# Minibinder variants against Toxin RelE3

The target is Toxin RelE3 from Methanomicrobia, possibly a single domain of it.

Target sequence: MYSILYSPGARRDLQKLPIDVAKRIVTAIREIQDDPKAHAKKLKGSPKSPLYSLRIGEYRVIMSIDGDKLIIFVIEVGHRSVIYRKS

Starting binder: MSLLERFKSEADELTNYFLGRPGLSKKLKKEVKKSVKKVLKLEKKGKYDEAVEEASDLIDYVRKNSEGDSRAGANALFLEHSAEDVKIEAESQ

Here is the predicted structure of the unmutated complex.
Amino acid sequence: MYSILYSPGARRDLQKLPIDVAKRIVTAIREIQDDPKAHAKKLKGSPKSPLYSLRIGEYRVIMSIDGDKLIIFVIEVGHRSVIYRKS
Amino acid sequence: MSLLERFKSEADELTNYFLGRPGLSKKLKKEVKKSVKKVLKLEKKGKYDEAVEEASDLIDYVRKNSEGDSRAGANALFLEHSAEDVKIEAESQ
């Protein structure tokens, strides 16, 4: 089972959201904790540090997934229209 | 940082946020502090399911009583999340 860690930026992102939205996002990340790469979309980018995206309603979560250390590192959370511009 | 250290840090951050927040009623600050103390006590006694349940109740209390304070809400959620992590680790040991 993967451990879930939140970057300082991701914590600040969640702190700006209504509590019910933040809870839904955190719950959804926990629901994929057993096999995150099967549920998150791999983003284009460097093969050395691939990022993953998880869509939760109108929101998108950007994370790295380390299969060796079994760590989900949540980097950014935001409204889909804001984050999507760089995928 | 260990899971236990993170759990205690989340409890401290939530308590300190409420104590330092201007405009909150004395009743709200007292109830949050009391609930956080109970979560910590339950974890210390190894009553992990009860600690998670108390933290979940605190999320609801904050939602009803902080008038949409999203930071208070997220801090309560992080405490509950860390209590769940401690429970999961204890059950896997």

All structures and binding outcomes here are computed predictions, not laboratory measurements.

## Round 1: R71S

The starting binder is the initial working design. R71S replaces its Arg71, in helix 4, which rests against target Gln15 and shares a backbone-to-backbone hydrogen bond with it. Predicted binding is reduced, and the swap is dropped. The variant has no reliable pose. Serine retains the backbone groups, so lost side-chain contact may be the cause.

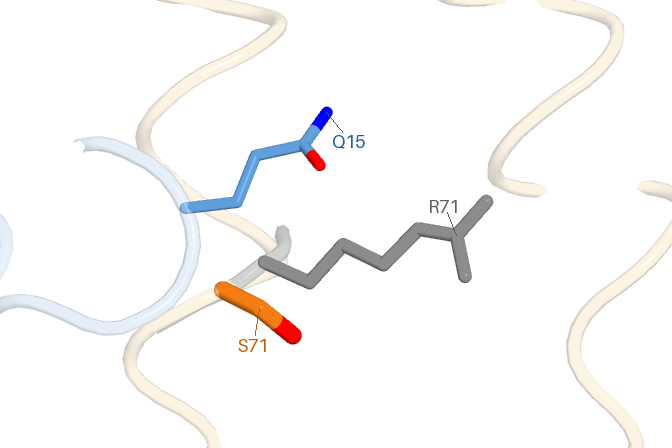
R71S beside target Gln15, with the old side chain gray, the new one orange and the target's residues blue. Dashes in these pictures mark polar contacts in a single prediction; a bond that most other predictions lack is treated as absent in the text.

## Round 2: A74L

Binder Ala74, one turn along, also touches target Gln15. With leucine here, the variant comes out behind in the prediction and is set aside. Its placement is uncertain, but there may be too little room for the larger side chain.

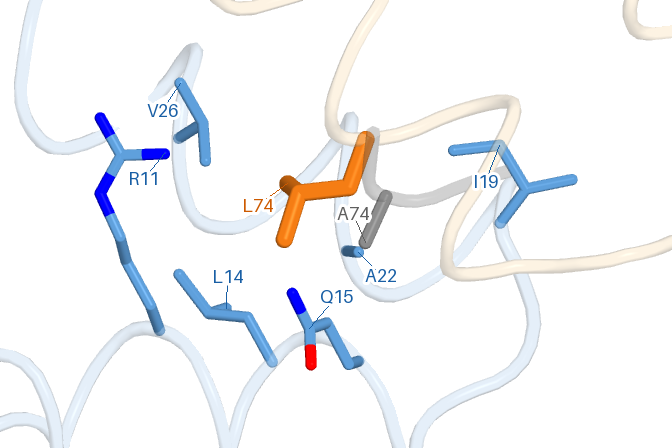
A74L among target Arg11, Leu14, Gln15 and Ile19.

## Round 3: D85N

D85N neutralizes binder Asp85, which forms a salt bridge from helix 4 to target Arg30. Predicted affinity is lower, so the working design keeps aspartate. No clear bound arrangement emerges; in this sequence, the charge pair may help hold the helix in place.

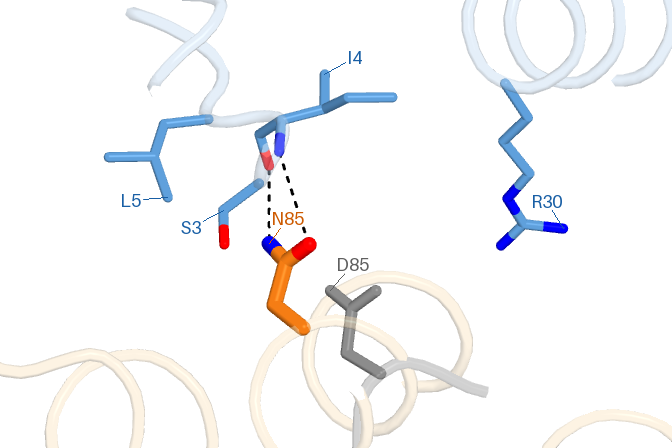
D85N with target Ser3, Ile4, Leu5 and Arg30.

## Round 4: L77F

Binder Leu77, in helix 4, lies against Ala22, Lys23 and Val26 on a target helix. Swapping it for phenylalanine is predicted to diminish binding sharply, and leucine stays. The complex cannot be modelled with confidence, though a rigid ring plausibly fits this surface less well than leucine.

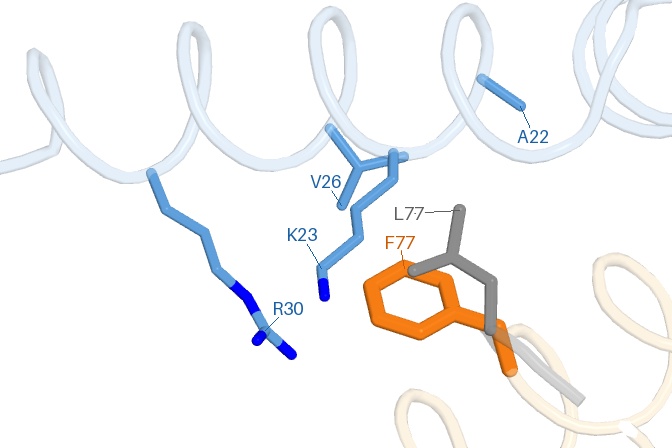
L77F facing target Ala22, Lys23, Val26 and Arg30.

## Round 5: F78D

F78D puts a short, acidic side chain in place of binder Phe78, whose ring extends from helix 4 to target Arg11 and Leu14. Predicted binding is greatly reduced, and the swap is discarded. The new contacts are uncertain. Aspartate probably gives up nonpolar packing that attraction to the arginine cannot replace.

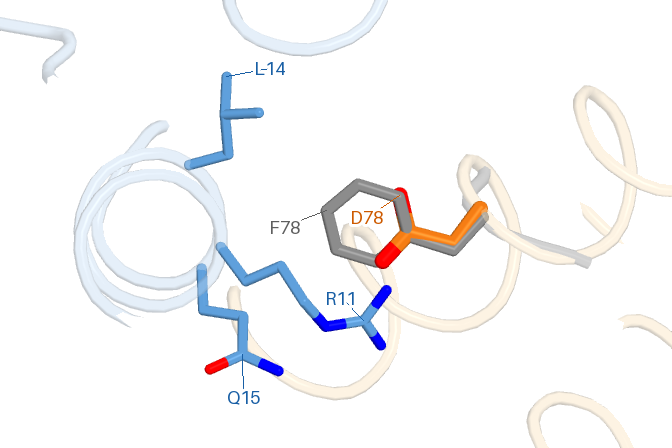
F78D overlaid on the working design's pose, near target Arg11, Leu14 and Gln15.

## Round 6: F78N and H81Q

Two helix 4 residues become amides: Phe78, which touches target Arg11 and Leu14, and His81, which contacts target Ile4, Tyr6, Val26 and Arg30 and hydrogen-bonds to the last. The pair comes out far behind in the prediction and is not kept. There is no dependable pose. Loss of the phenylalanine ring would fit round 5, but this variant cannot separate the swaps.

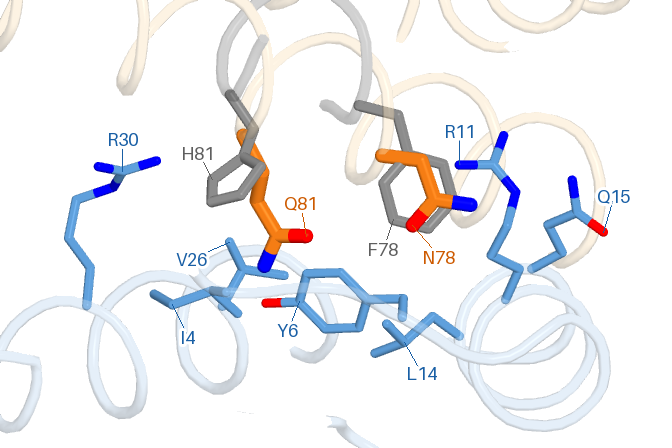
F78N and H81Q overlaid on the working design's pose, with target Tyr6, Arg11, Leu14, Val26 and Arg30.

## Round 7: R63Y and L77I

R63Y replaces binder Arg63 in helix 3, which touches target Ile19 and pairs with target Asp20. L77I reshapes the side chain facing target Ala22, Lys23 and Val26. Predicted affinity is much lower, and neither is retained. The binding geometry is unresolved; the lost charge pair, isoleucine's branching near the backbone, or both could be responsible.

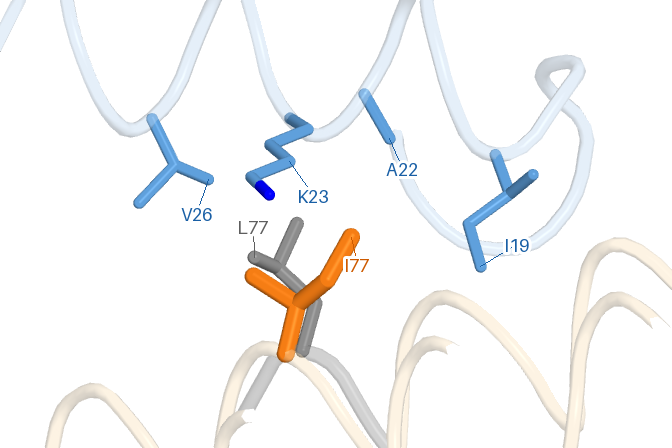
L77I beside target Ile19, Ala22, Lys23 and Val26.

## Round 8: E10R and L77P

E10R reverses the charge of binder Glu10, the helix 1 salt-bridge partner of target Arg11, while L77P puts proline opposite target Ala22, Lys23 and Val26. Together they are predicted to diminish binding greatly and are dropped. No trustworthy pose results. Charge repulsion may contribute, as may proline's tendency to disrupt helices.

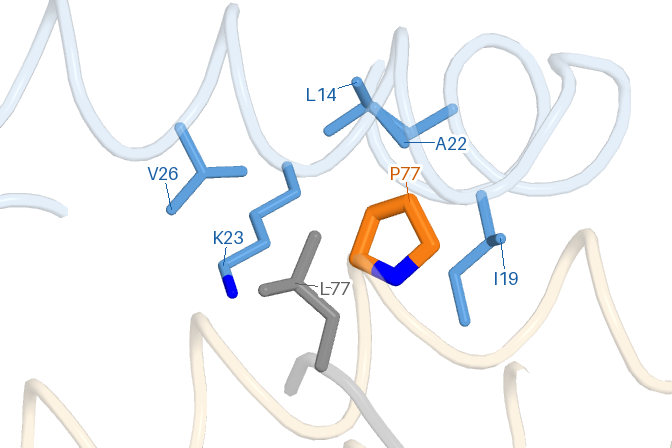
L77P overlaid on the working design's pose, near target Ala22, Lys23 and Val26.

## Round 9: H81Q

H81Q alone replaces the binder histidine that contacts target Ile4, Tyr6, Val26 and Arg30. Predicted binding is greatly improved, and this variant becomes the working design.

Gln81 still touches target Val26 and keeps the hydrogen bonding to target Arg30, but loses the other packing. The contacts do not explain the gain, although a flexible amide may fit with less strain than a ring. The result also points to F78N as the likely liability in round 6.

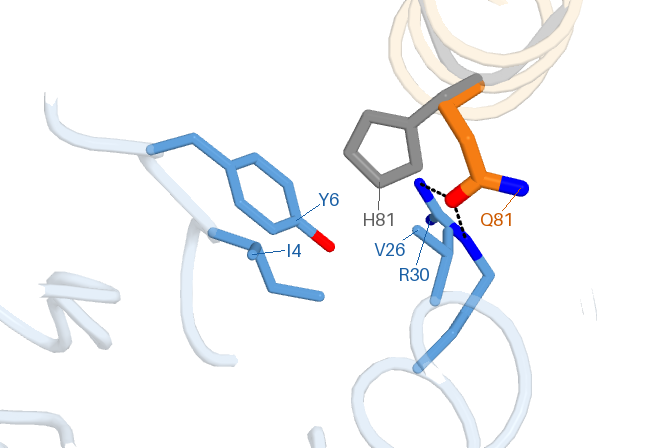
H81Q among target Ile4, Tyr6, Val26 and Arg30.

## Round 10: R6Y

Binder Arg6, in helix 1, only grazes target Leu5. With tyrosine in its place, predicted affinity is far lower, so arginine stays.

Tyr6 settles against target Leu5. Binder Leu3 gains contact with target Ser3, binder Phe78 with target Tyr6, and binder Glu80 with target Arg30. However, binder Ile59 leaves target Ile19, and binder Leu77 and Gln81 both leave target Val26. The ring may draw the binder toward the target's strand at the expense of more valuable packing.

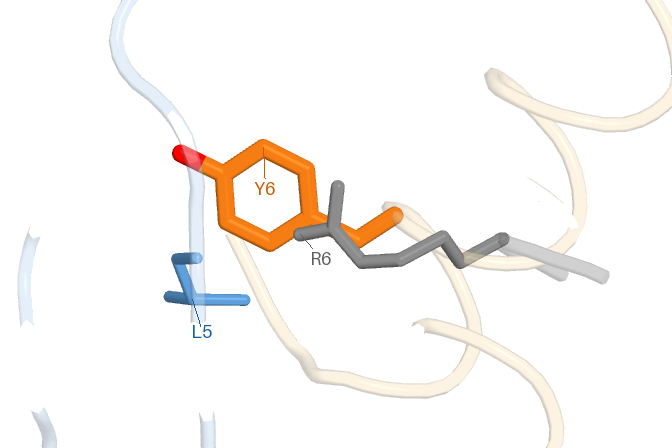
R6Y next to target Leu5.

## Round 11: F18V and I59F

F18V shrinks binder Phe18, a helix 1 residue without consistent target contact. I59F enlarges binder Ile59, which touches target Ile19 from helix 3. The pair comes out ahead in the prediction, and both enter the working design.

Phe59 spans target Ile19 and Lys23, and binder Glu80 gains a salt bridge to that lysine. Val18 still makes no regular contact. The ring's broader coverage is a plausible reason, but neither swap is tested alone.

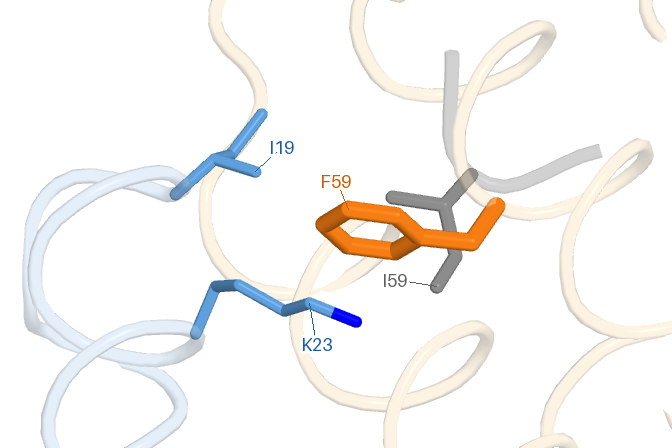
I59F against target Ile19 and Lys23.

## Round 12: Q81L

Q81L removes the amide of binder Gln81, which touches target Val26 and hydrogen-bonds to target Arg30. Predicted binding is reduced, and glutamine is retained. Leu81 keeps the Val26 contact and the backbone hydrogen bond, but the other hydrogen bond to Arg30 disappears. Binder Glu84 trades packing on that arginine for a salt bridge. The site seems to prefer a polar side chain.

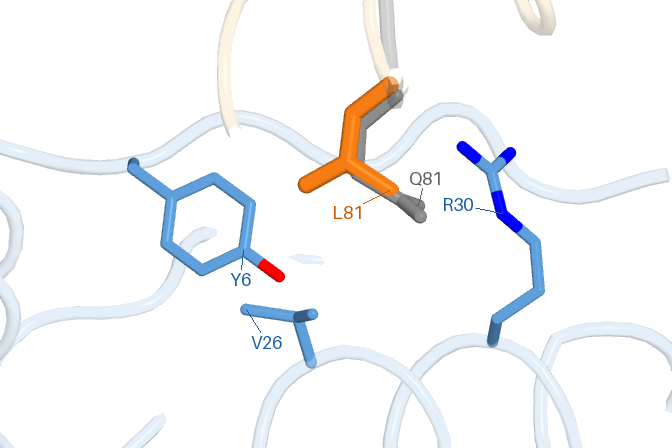
Q81L with target Tyr6, Val26 and Arg30.

## Round 13: G73F

Binder Gly73, in helix 4, makes only marginal contact with target Ile19. Phenylalanine here is predicted to diminish binding severely and is not adopted. The variant cannot be placed reliably; a bulky ring may keep the helix from approaching the target.

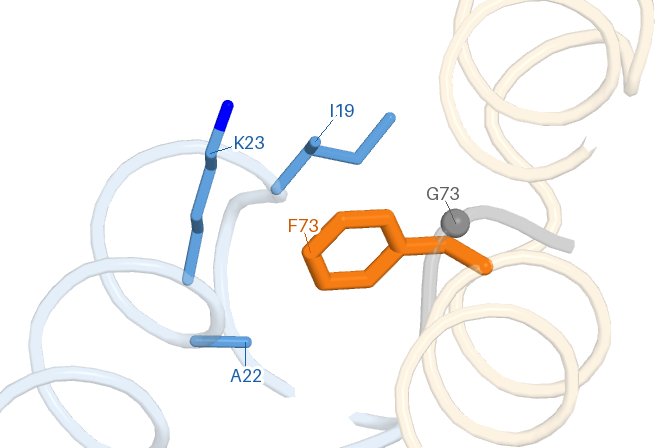
G73F near target Ile19, Ala22 and Lys23.

## Round 14: L77F and D85E

L77F puts a ring where binder Leu77 meets target Ala22, Lys23 and Val26, and D85E lengthens the binder side chain paired with target Arg30. Predicted affinity is much lower, leaving the working design as it is. No convincing pose is obtained. Round 4 makes L77F the likelier cause, while the effect of D85E is unknown.

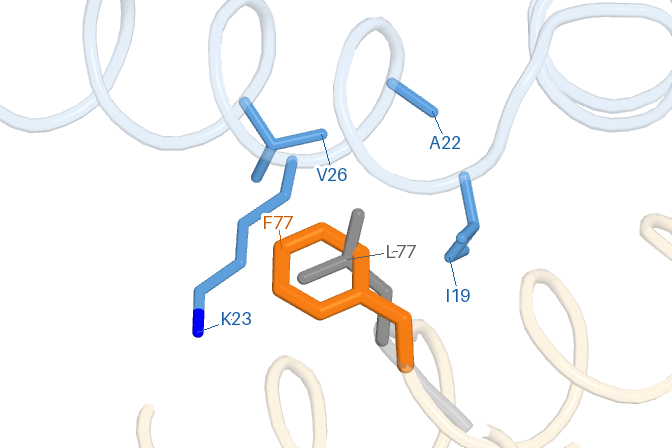
L77F beside target Ile19, Ala22, Lys23 and Val26.

## Round 15: D85N

D85N removes binder Asp85's salt bridge to target Arg30, this time in a design carrying H81Q, F18V and I59F. The swap is predicted to boost binding and is carried forward.

Asn85 rests on target Ser3 and hydrogen-bonds to the backbone of target Ile4, a role that suits an amide beside a strand. Binder Glu80 switches its salt bridge from target Lys23 to Arg30. Binder Gln81 gains contact with target Ile4, and binder Phe78 with target Gln15. Meanwhile, binder Arg71 loses its backbone hydrogen bond to Gln15, and binder Leu77 leaves target Val26.

The contrast with round 3 shows a dependence on the surrounding sequence. Here, Glu80 may compensate at Arg30 while the asparagine engages the strand.

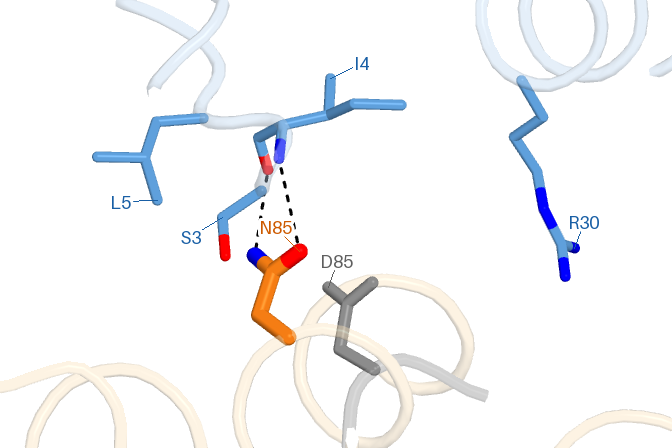
D85N alongside target Ser3, Ile4, Leu5 and Arg30.

## Round 16: R63Y

Binder Arg63 now touches target Ile19 without a salt bridge to target Asp20. Swapping it for tyrosine leaves predicted binding essentially unchanged, and arginine stays. Tyr63 makes the same contact, suggesting that either side chain can cover Ile19. This casts suspicion on L77I in round 7, although the surrounding sequence differs.

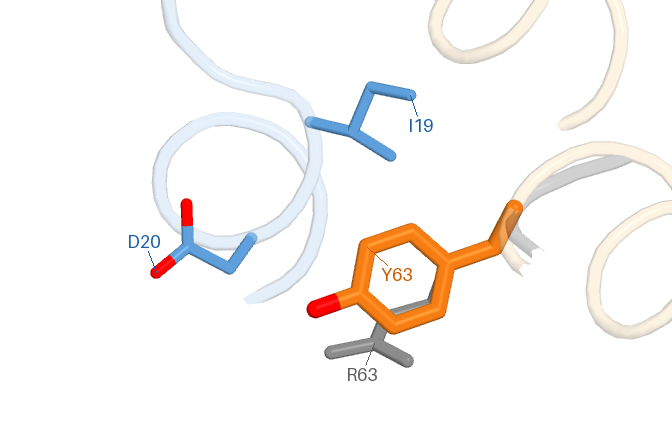
R63Y near target Ile19 and Asp20.

## Round 17: G68M and Q81F

G68M adds a side chain to binder Gly68, a loop residue that just brushes target Ile19. Q81F replaces the binder glutamine touching target Ile4. The variant comes out far behind in the prediction and is discarded. Its contacts cannot be assigned confidently. A less flexible loop, a bulky nonpolar ring at 81, or both may account for this.

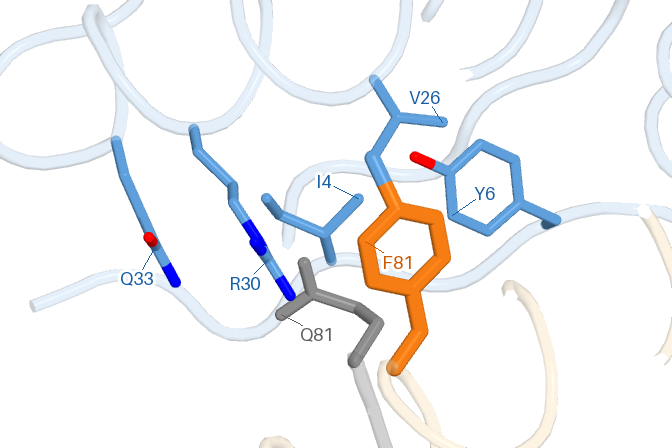
Q81F among target Ile4, Tyr6, Val26, Arg30 and Gln33.

## Round 18: Q81L

With Asn85 in place, Q81L replaces binder Gln81, whose contact is now target Ile4. Predicted binding is strongly reduced, so glutamine remains. Leu81 instead lies against target Tyr6, Val26 and Arg30, while binder Phe78 loses target Gln15. The contacts do not fully explain so large a drop, but leucine may shift the helix into a less favorable position.

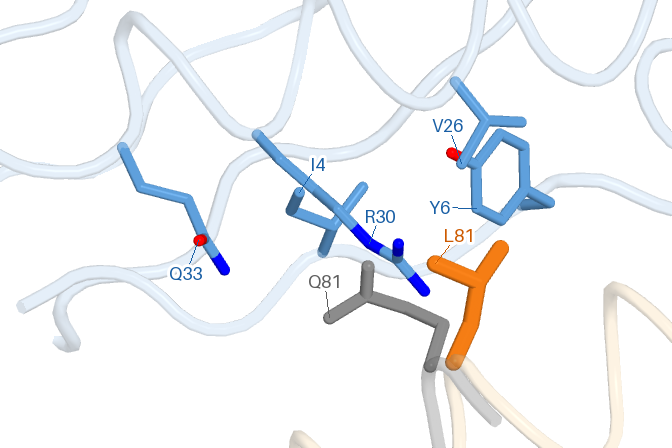
Q81L with target Ile4, Tyr6, Val26, Arg30 and Gln33.

## The design with F18V, I59F, H81Q and D85N

The round 15 variant ranks best overall, with far higher predicted affinity than the starting binder and a confidently modelled interface.

Final binder: MSLLERFKSEADELTNYVLGRPGLSKKLKKEVKKSVKKVLKLEKKGKYDEAVEEASDLFDYVRKNSEGDSRAGANALFLEQSAENVKIEAESQ

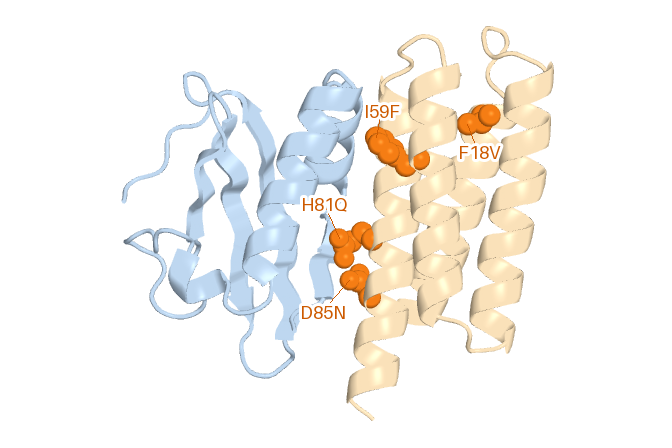
The whole final complex, with the target pale blue, the binder pale orange and the side chains changed by F18V, I59F, H81Q and D85N as orange spheres.

## What the predictions favor against this target

Binder helix 4 carries most of the interface. At its center, the predictions favor hydrophobic side chains of particular shapes: Leu77 against target Ala22 and Lys23, and Phe78 against target Tyr6, Arg11, Leu14 and Gln15. Small residues are preferred at binder positions 73 and 74. Target Gln15 is held by hydrogen bonds from binder Ser70 and Asn75 and by packing from binder Arg71, which is favored over serine.

Toward the target's strand, neutral amides do best. Glutamine outranks histidine and leucine at binder position 81. Asparagine is favored at 85, but only in the design carrying the other retained swaps, where binder Glu80 pairs with target Arg30.

Helices 1 and 3 add support. Binder Arg6 touches target Leu5, and binder Glu10 pairs with target Arg11. Binder Phe59, favored jointly with Val18, covers target Ile19 and Lys23, while binder position 63 accepts arginine or tyrosine.

The predictions argue against bulk at binder positions 73 and 74, a ring at 77, short polar residues at 78, leucine at 81 and tyrosine at 6. E10R, G68M, L77I, L77P, Q81F and D85E appear only in unfavorable pairs, so their individual effects remain uncertain.